Mutations in a helical minibinder against a bacterial DinB family protein

The binder covered a mostly helical surface of its target, a bacterial DinB family protein. This surface comprised one face of the C-terminal helix, the loop and strand just before it, a loop nearer the N-terminus and a short stretch of another helix.

Target sequence: MTAVTIARLIRNSDHAQLTRAPASGKWSIRDILCHLADCEVTFAFRLRQTIAEAHHVIQPFDQDGWASPYPALDARDALDAFGAFRRWNMLLIHAVGANAESKPVVHPERGEMTFRTIIETMAGHDMNHLRQIENLI

Starting binder, 63 residues: MTPKEKAIRAINKIMGKADERFGRAFINAEELGMSEEEFDAIKEAHNEVMDKLYEARFEVRKQ

In silico complex, binder last:
């Protein structure tokens, strides 16, 4: 479980370690956690709209535009938010079961997808950013 | 949209597709009969692609 793994990795990290960027213009652990939380919000909306609508079209978001407030946010608050949103999303995924997996959805930039494609993207996104956090510890 | 903004959006699109494809490999590895060695090779390739994309996006943002 990604949130539990990250909590373990940063358990002893202080504020300076969590907010230090590895280079000018690159994300700190705090920024990555804020991004994970924000992406989980978008995944939550996408999953639910794909179920509720016959031919849902995903609304893309501007991740750079969403990131502007991250310097004012706390890493552990972001991790808690990510964990809570992930738990809620997993409850939905389990409740709708395998029957929903093939429901179609369109991403205007990435093309035709299904409900399962969203879940697959969540998994890949987790692993990518988990690696980034591990490299910054 | 400026050329810089267009380039960043294009890179973000490619990164999103890469995460989707890697996540598919991860979730479906057992069903696909993928060995640990085969999955590790895919993971290593994915990491190399993402490193290059992060660097490209960083260079565009500097402009």

Binder helix 1 lay along the target from Glu109 to Met127, while helix 2 met target Asn128, Arg131, Gln132, Asp64 and the loop around Lys26. Every structure and binding outcome described here came from prediction, and none was measured. Each step mutated the best design so far, called the template, and was compared with it.

In the F22V+F58Y variant of step 1, the predicted interaction with the target was strengthened. On helix 1, Val22 kept the contact that phenylalanine had made with target Met127 and added Gly124. On helix 2, Tyr58 still lay against target Gly25 and Lys26, but also formed a hydrogen bond to the backbone of Ser24, as its added hydroxyl would allow. Neither mutation could be credited alone, and both entered the template.

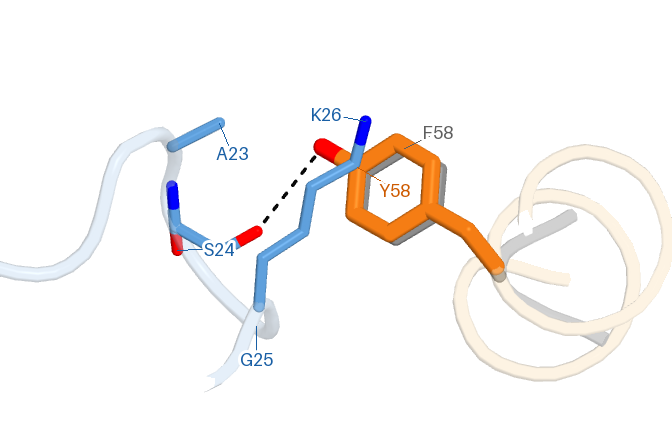
F58Y beside target Ala23, Ser24, Gly25 and Lys26, with the old side chain gray, the new one orange and target residues blue. In every panel, a dashed line is a polar contact in that particular model; only those that persist from model to model count as bonds in the text.

Step 2, K17V in helix 1, left predicted binding about as it was. Lys17 had rested on target Arg110 and hydrogen-bonded to its backbone, whereas valine only grazed it. New salt bridges from binder Glu20 and Glu31 to target Arg110 and Arg116, respectively, may have compensated. The template kept Lys17.

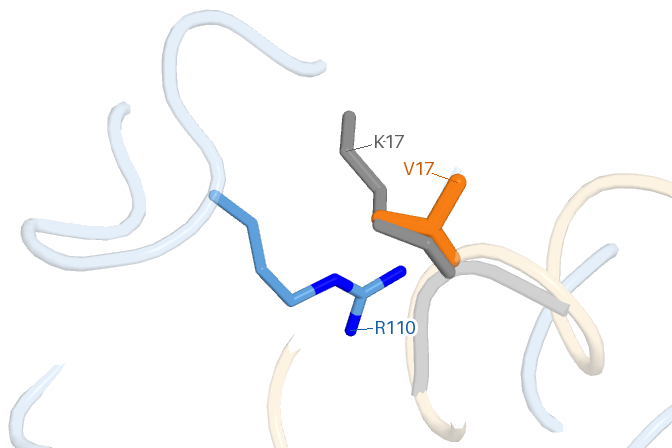
K17V beside target Arg110.

Step 3, Y58T, was a predicted regression from the template. Threonine lost the hydrogen bond to target Ser24 and the contact with Gly25, and scarcely reached Lys26, whose salt bridge with binder Glu55 also disappeared. The small polar side chain probably covered too little of this loop, and Tyr58 stayed.

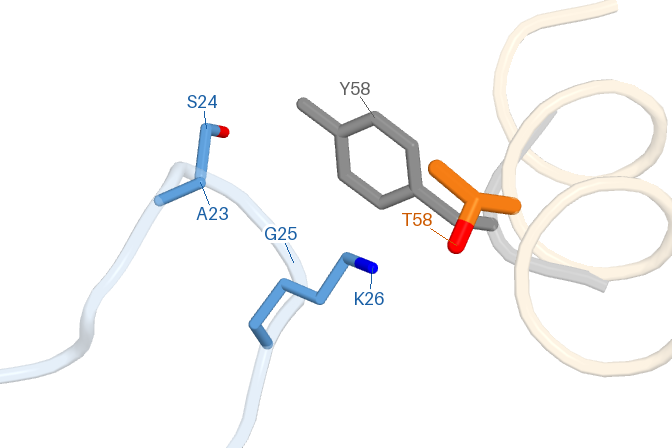
Y58T with target Ala23, Ser24, Gly25 and Lys26.

In step 4, the modelled interaction of the M50L+R61S variant lost strength against the template. On helix 2, Leu50 sat more closely against target Asn128 than methionine had, but Ser61 gave up the arginine's salt bridge to target Asp64. Binder Glu55 also lost its pairing with target Lys26, and binder Tyr54 its hydrogen bond to target Gln132. Removing the arginine was a plausible cause, although it was not tested alone. Both mutations were discarded.

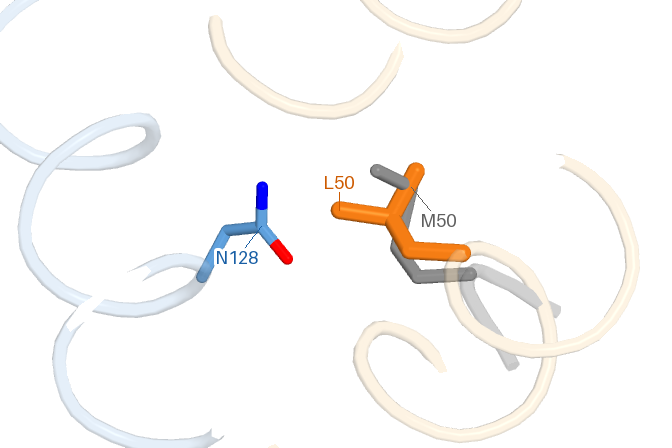
M50L next to target Asn128.

With N47F in step 5, computed binding came out about equal to that of the template. The ring on helix 2 kept the asparagine's contact with target Arg131 and also reached Met127, but the hydrogen bond from the binder backbone to Arg131 was lost. The hydrophobic gain may have balanced the polar loss. Asn47 was retained.

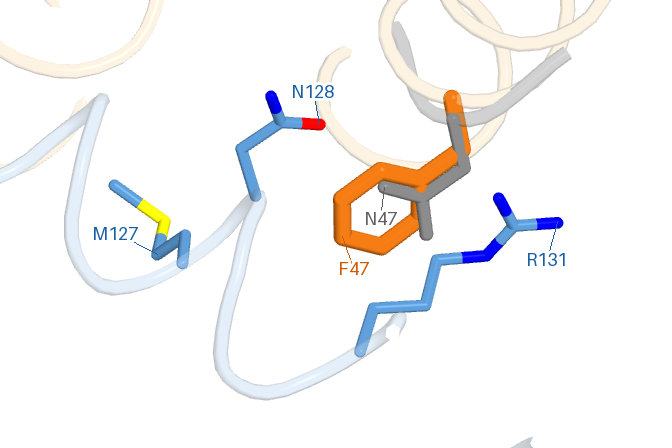
N47F with target Met127, Asn128 and Arg131.

In the E20T variant of step 6, the predicted interaction was preserved. This helix 1 position exchanged contact with target Thr117 for contact and a hydrogen bond with Thr121, a suitable partner for a small hydroxyl side chain. Binder Gly16 and Lys17 meanwhile lost their hydrogen bonds to target Arg110, perhaps cancelling any benefit. The template was unchanged.

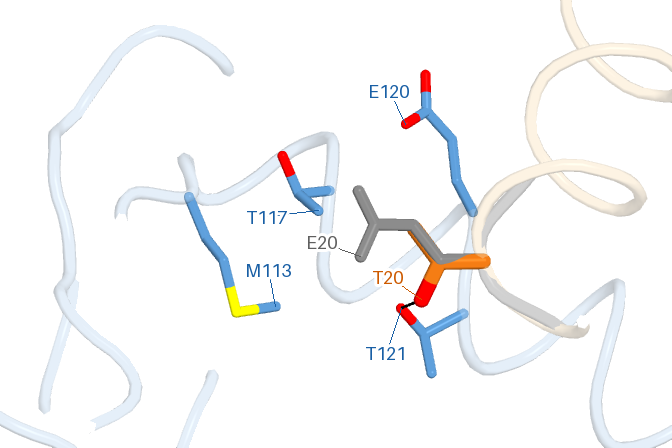
E20T with target Met113, Thr117, Glu120 and Thr121.

Step 7, E55N+Y58I in helix 2, left modelled binding essentially where it had been. Asn55 replaced the salt bridge to target Lys26 with a hydrogen bond, and Ile58 covered target Gly25 and Lys26 without bonding to Ser24. Binder Tyr54 traded its hydrogen bonds to target Asn128 and Gln132 for one to the Trp27 backbone. Set beside Y58T, this suggested that hydrophobic coverage of the loop mattered, although the accompanying changes left that uncertain. Neither mutation was kept.

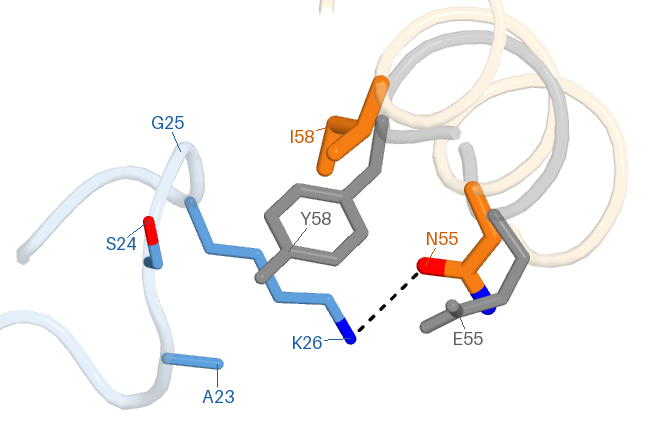
E55N+Y58I beside target Ala23, Ser24, Gly25 and Lys26.

Step 8, N28D in helix 1, was a computed setback relative to the template. The hydrogen bond to target Arg116 became a salt bridge, but hydrogen bonds from binder Lys13 to target Glu109 and from binder Asn47 to target Arg131 were lost. Target Glu120 also lay nearby, so a neutral amide may have suited this patch of mixed charge better than a carboxylate. Asn28 remained.

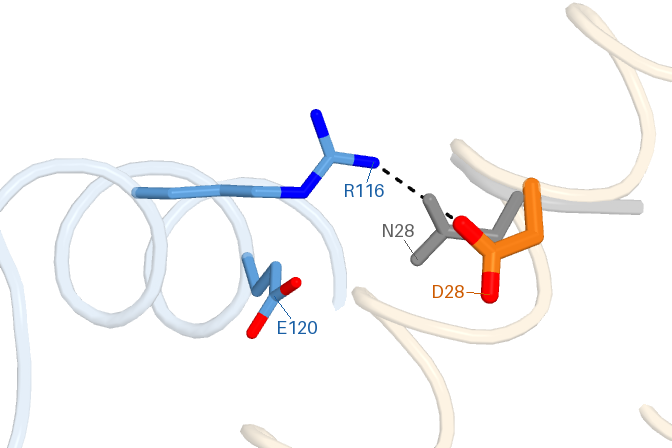
N28D with target Arg116 and Glu120.

In step 9, the predicted interaction of the G16D variant kept the strength of the template. Gly16, in helix 1, had hydrogen-bonded to target Arg110 through its backbone, whereas aspartate leaned against that residue. Arg110 lost its contacts with binder Lys17 and gained a salt bridge with binder Glu20, apparently an even exchange. The mutation was not adopted.

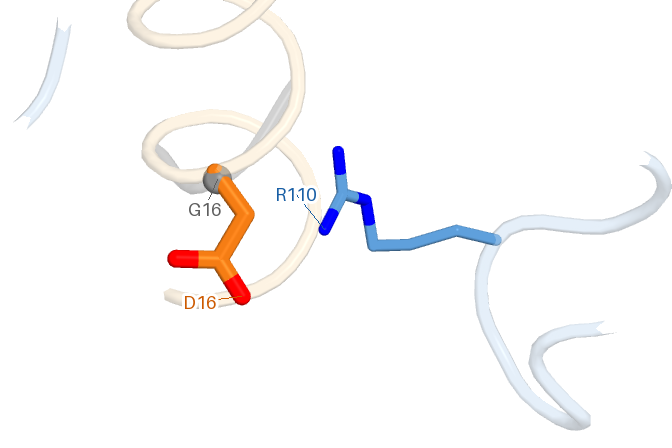
G16D next to target Arg110.

With E20F in step 10, computed binding came out weaker than for the template. The ring extended contact from target Thr117 to Glu120 and Thr121. However, binder Gly16 and Lys17 lost their hydrogen bonds to target Arg110, and binder Val22 parted from target Met127. A bulky nonpolar group probably fitted these polar neighbours poorly, and Glu20 was kept.

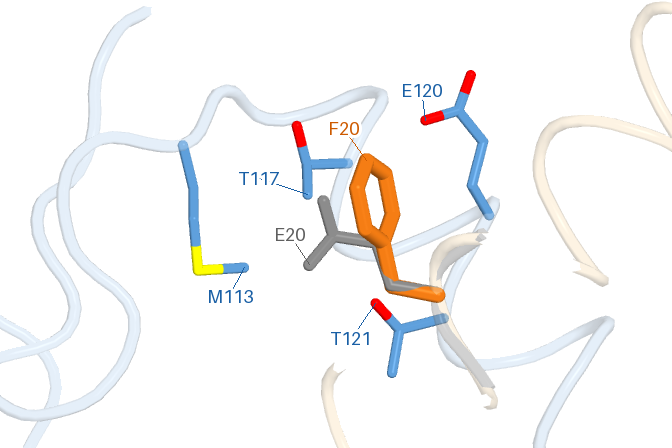
E20F among target Met113, Thr117, Glu120 and Thr121.

In the E20D+F39V variant of step 11, the predicted interaction was greatly weakened. In the template, Glu20 had contacted target Thr117, and Phe39 on helix 2 had rested against target Met127. Both side chains became shorter, and the variant could not be placed reliably on the target. Its contacts therefore offered no explanation, and the loss could not be assigned to either mutation. Both were dropped.

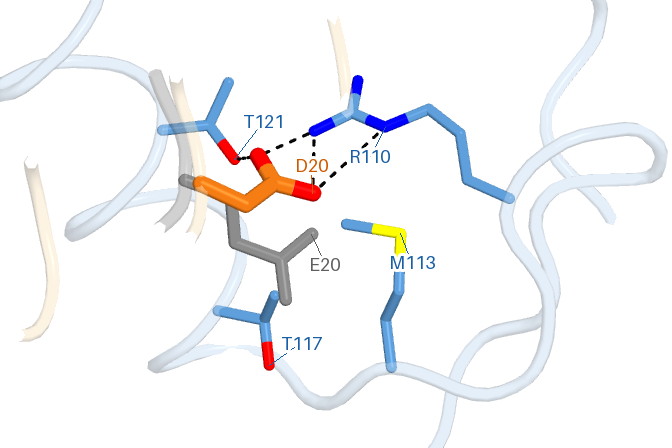
E20D with target Arg110, Met113, Thr117 and Thr121.

Step 12, D51E in helix 2, weakened modelled binding. Asp51 had formed a salt bridge with target Arg131, but glutamate found no lasting partner despite carrying the same charge. Arg131 paired with binder Glu44 instead and lost its hydrogen bond to binder Asn47, while contacts with target Glu109 and Arg110 also thinned. Side-chain length appeared to matter here, and Asp51 stayed.

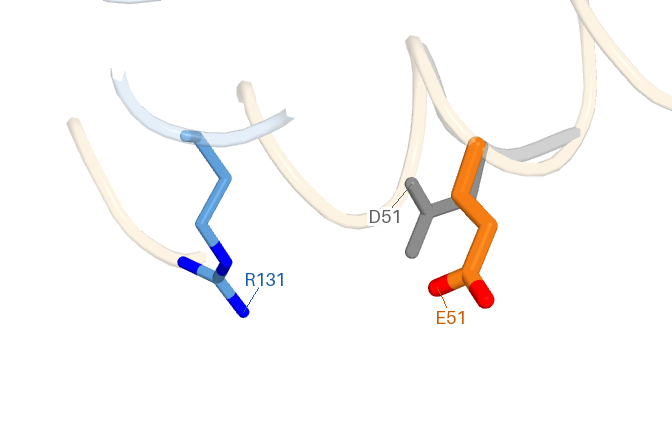
D51E beside target Arg131.

Step 13, R57N in helix 2, was a predicted regression from the template. Arg57 had only brushed target Gln63, and asparagine made no persistent contact. Elsewhere, binder Asn47 lost its hydrogen bond to target Arg131, and binder Glu31 gained a salt bridge to target Arg116. These contacts did not clearly explain the result, though positive charge near target Asp64 may have been useful. Arg57 was retained.

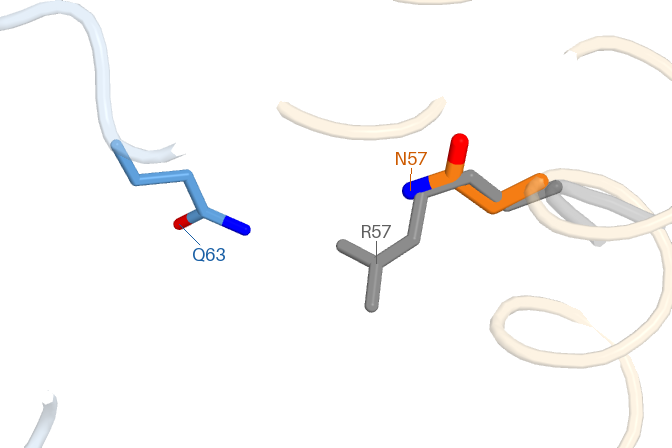
R57N with target Gln63.

In step 14, the modelled interaction of the N12D variant gained strength over the template. Neither asparagine nor aspartate at this helix 1 position held a stable contact with the target, so the effect was presumably indirect. Salt bridges appeared from binder Glu31, Glu44 and Arg57 to target Arg116, Arg131 and Asp64, respectively. Binder Ile27 lost contact with target Ala123, and binder Asn47 and Tyr54 lost hydrogen bonds to target Arg131 and Gln132. N12D was carried forward in the template.

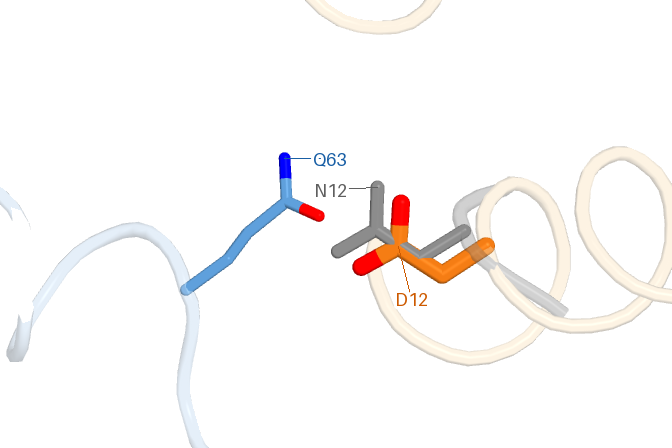
N12D shown with target Gln63.

With E48Q in step 15, predicted binding came out about equal to that of the new template. Glu48, in helix 2, had no consistent partner on the target, and glutamine made only a glancing contact with target Arg131. The charge at this peripheral position seemed to matter little, and the template stood.

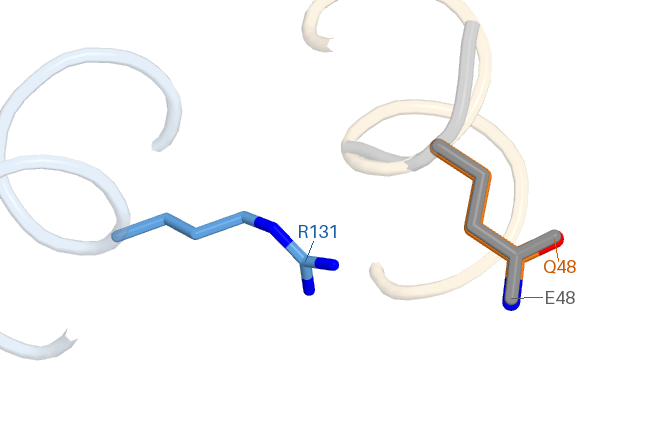
E48Q near target Arg131.

In step 16, E20T was made again, now alongside Asp12, and the computed interaction was preserved. Glu20 had touched target Thr117 while lying close to the like charge of target Glu120. Threonine gave up both and hydrogen-bonded to target Thr121. As in step 6, the small polar residue was tolerated without a clear advantage and was not kept.

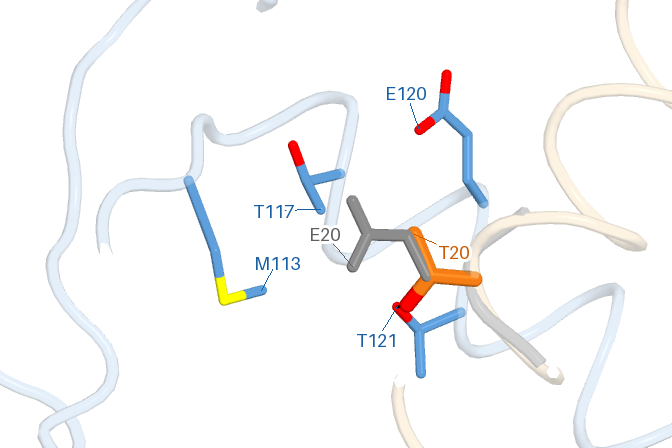
E20T beside target Met113, Thr117, Glu120 and Thr121.

Step 17, E20K, weakened predicted binding to the target. Lysine kept the contact with target Thr117 and removed the like-charge pairing with Glu120, but formed no salt bridge in its place. Binder Ile27 regained target Ala123, while binder Val22 lost target Gly124 and binder Glu31 lost its salt bridge to target Arg116. Those losses may have outweighed any relief of repulsion, and Glu20 remained.

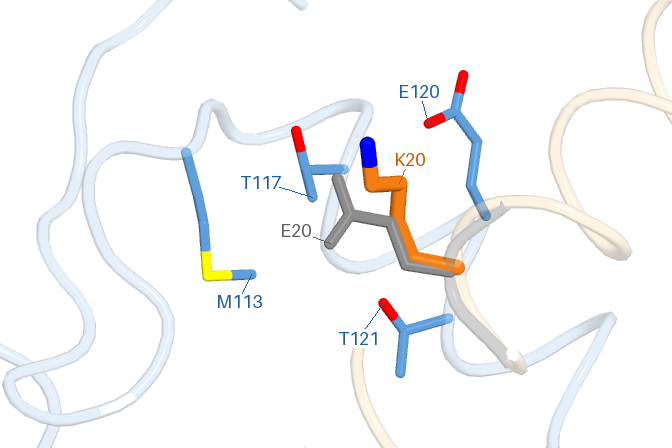
E20K with target Met113, Thr117, Glu120 and Thr121.

Step 18, E20Q+Y54L, brought no appreciable change in modelled binding. Gln20 kept the contact with target Thr117, added Thr121 and hydrogen-bonded to Glu120, for which an amide is a natural donor. On helix 2, Leu54 still met target Gln132 but lost the tyrosine's contact and hydrogen bond with Asn128. A gain and a loss may have cancelled, or both mutations may have been neutral. Neither was adopted.

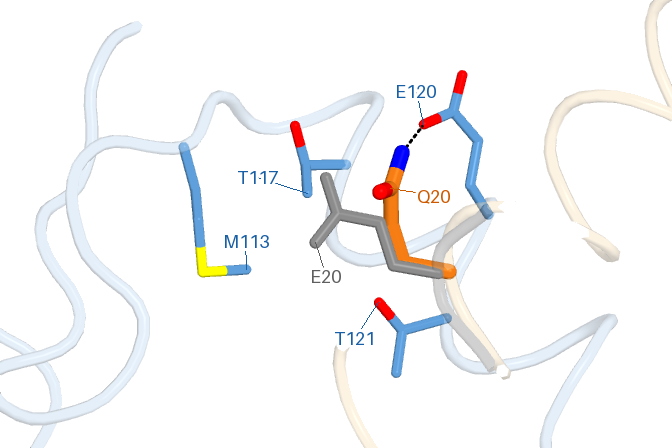
E20Q among target Met113, Thr117, Glu120 and Thr121.

In step 19, the predicted interaction of the H46S variant gained strength over the template. His46, in helix 2, had only skimmed target Gly124 and Asn128, and serine made no sustained contact. Binder Ile27 regained target Ala123, and binder Asn28 hydrogen-bonded to target Glu120. Against this, binder Val22 left target Gly124, and the salt bridges of binder Glu31 and Glu44 disappeared. Removing a bulky, poorly engaged ring may have let the helices settle better, although the contacts did not establish this. H46S was kept.

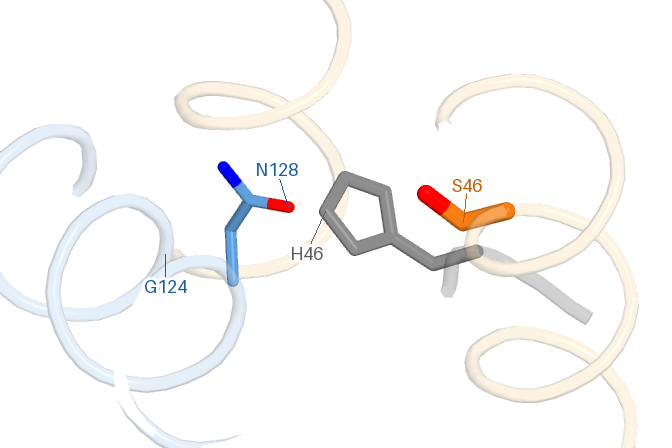
H46S with target Gly124 and Asn128.

The best design overall carried N12D+F22V+H46S+F58Y. It was predicted to bind far better than the starting binder, and its interface was modelled with confidence.

Final binder sequence: MTPKEKAIRAIDKIMGKADERVGRAFINAEELGMSEEEFDAIKEASNEVMDKLYEARYEVRKQ

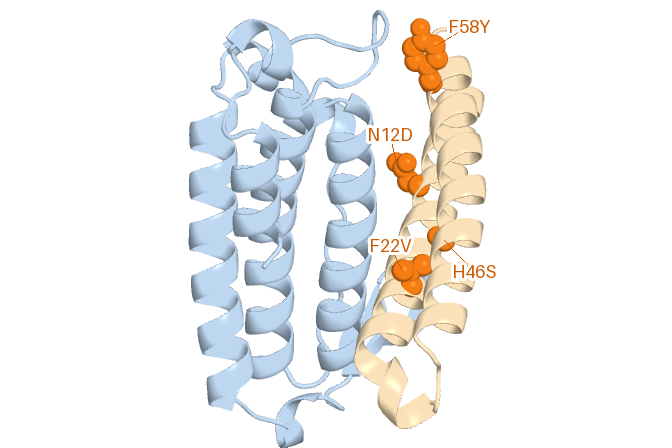
The final complex, with the target pale blue, the binder pale orange and side chains that differ from the start as orange spheres.

For this target, the predictions favored a hydrophobic patch flanked by well-matched polar groups. Binder Val22, Phe26 and Phe39 gathered around target Met127, and binder Ile27 covered target Ile119 and Ala123. Beside them, binder Arg24 paired with target Glu120, and neutral Asn28 was preferred to aspartate opposite target Arg116 and Glu120. On helix 2, the predictions favored the short carboxylate of Asp51 for target Arg131 and a sizeable, largely hydrophobic residue at position 58 for the target loop from Ser24 to Lys26. They also favored arginines at positions 57 and 61 facing target Asp64, although the evidence for Arg61 came from a paired mutation.

Aspartate at binder position 12 and serine at 46 improved predicted binding without steady contacts of their own. Position 20 accepted glutamate, threonine or, alongside Y54L, glutamine, and positions 16, 17, 47 and 48 each tolerated the substitution tried. The predictions argued against phenylalanine or lysine at 20, aspartate at 28, glutamate at 51, asparagine at 57, threonine at 58 and, most strongly, shortening Glu20 and Phe39 together.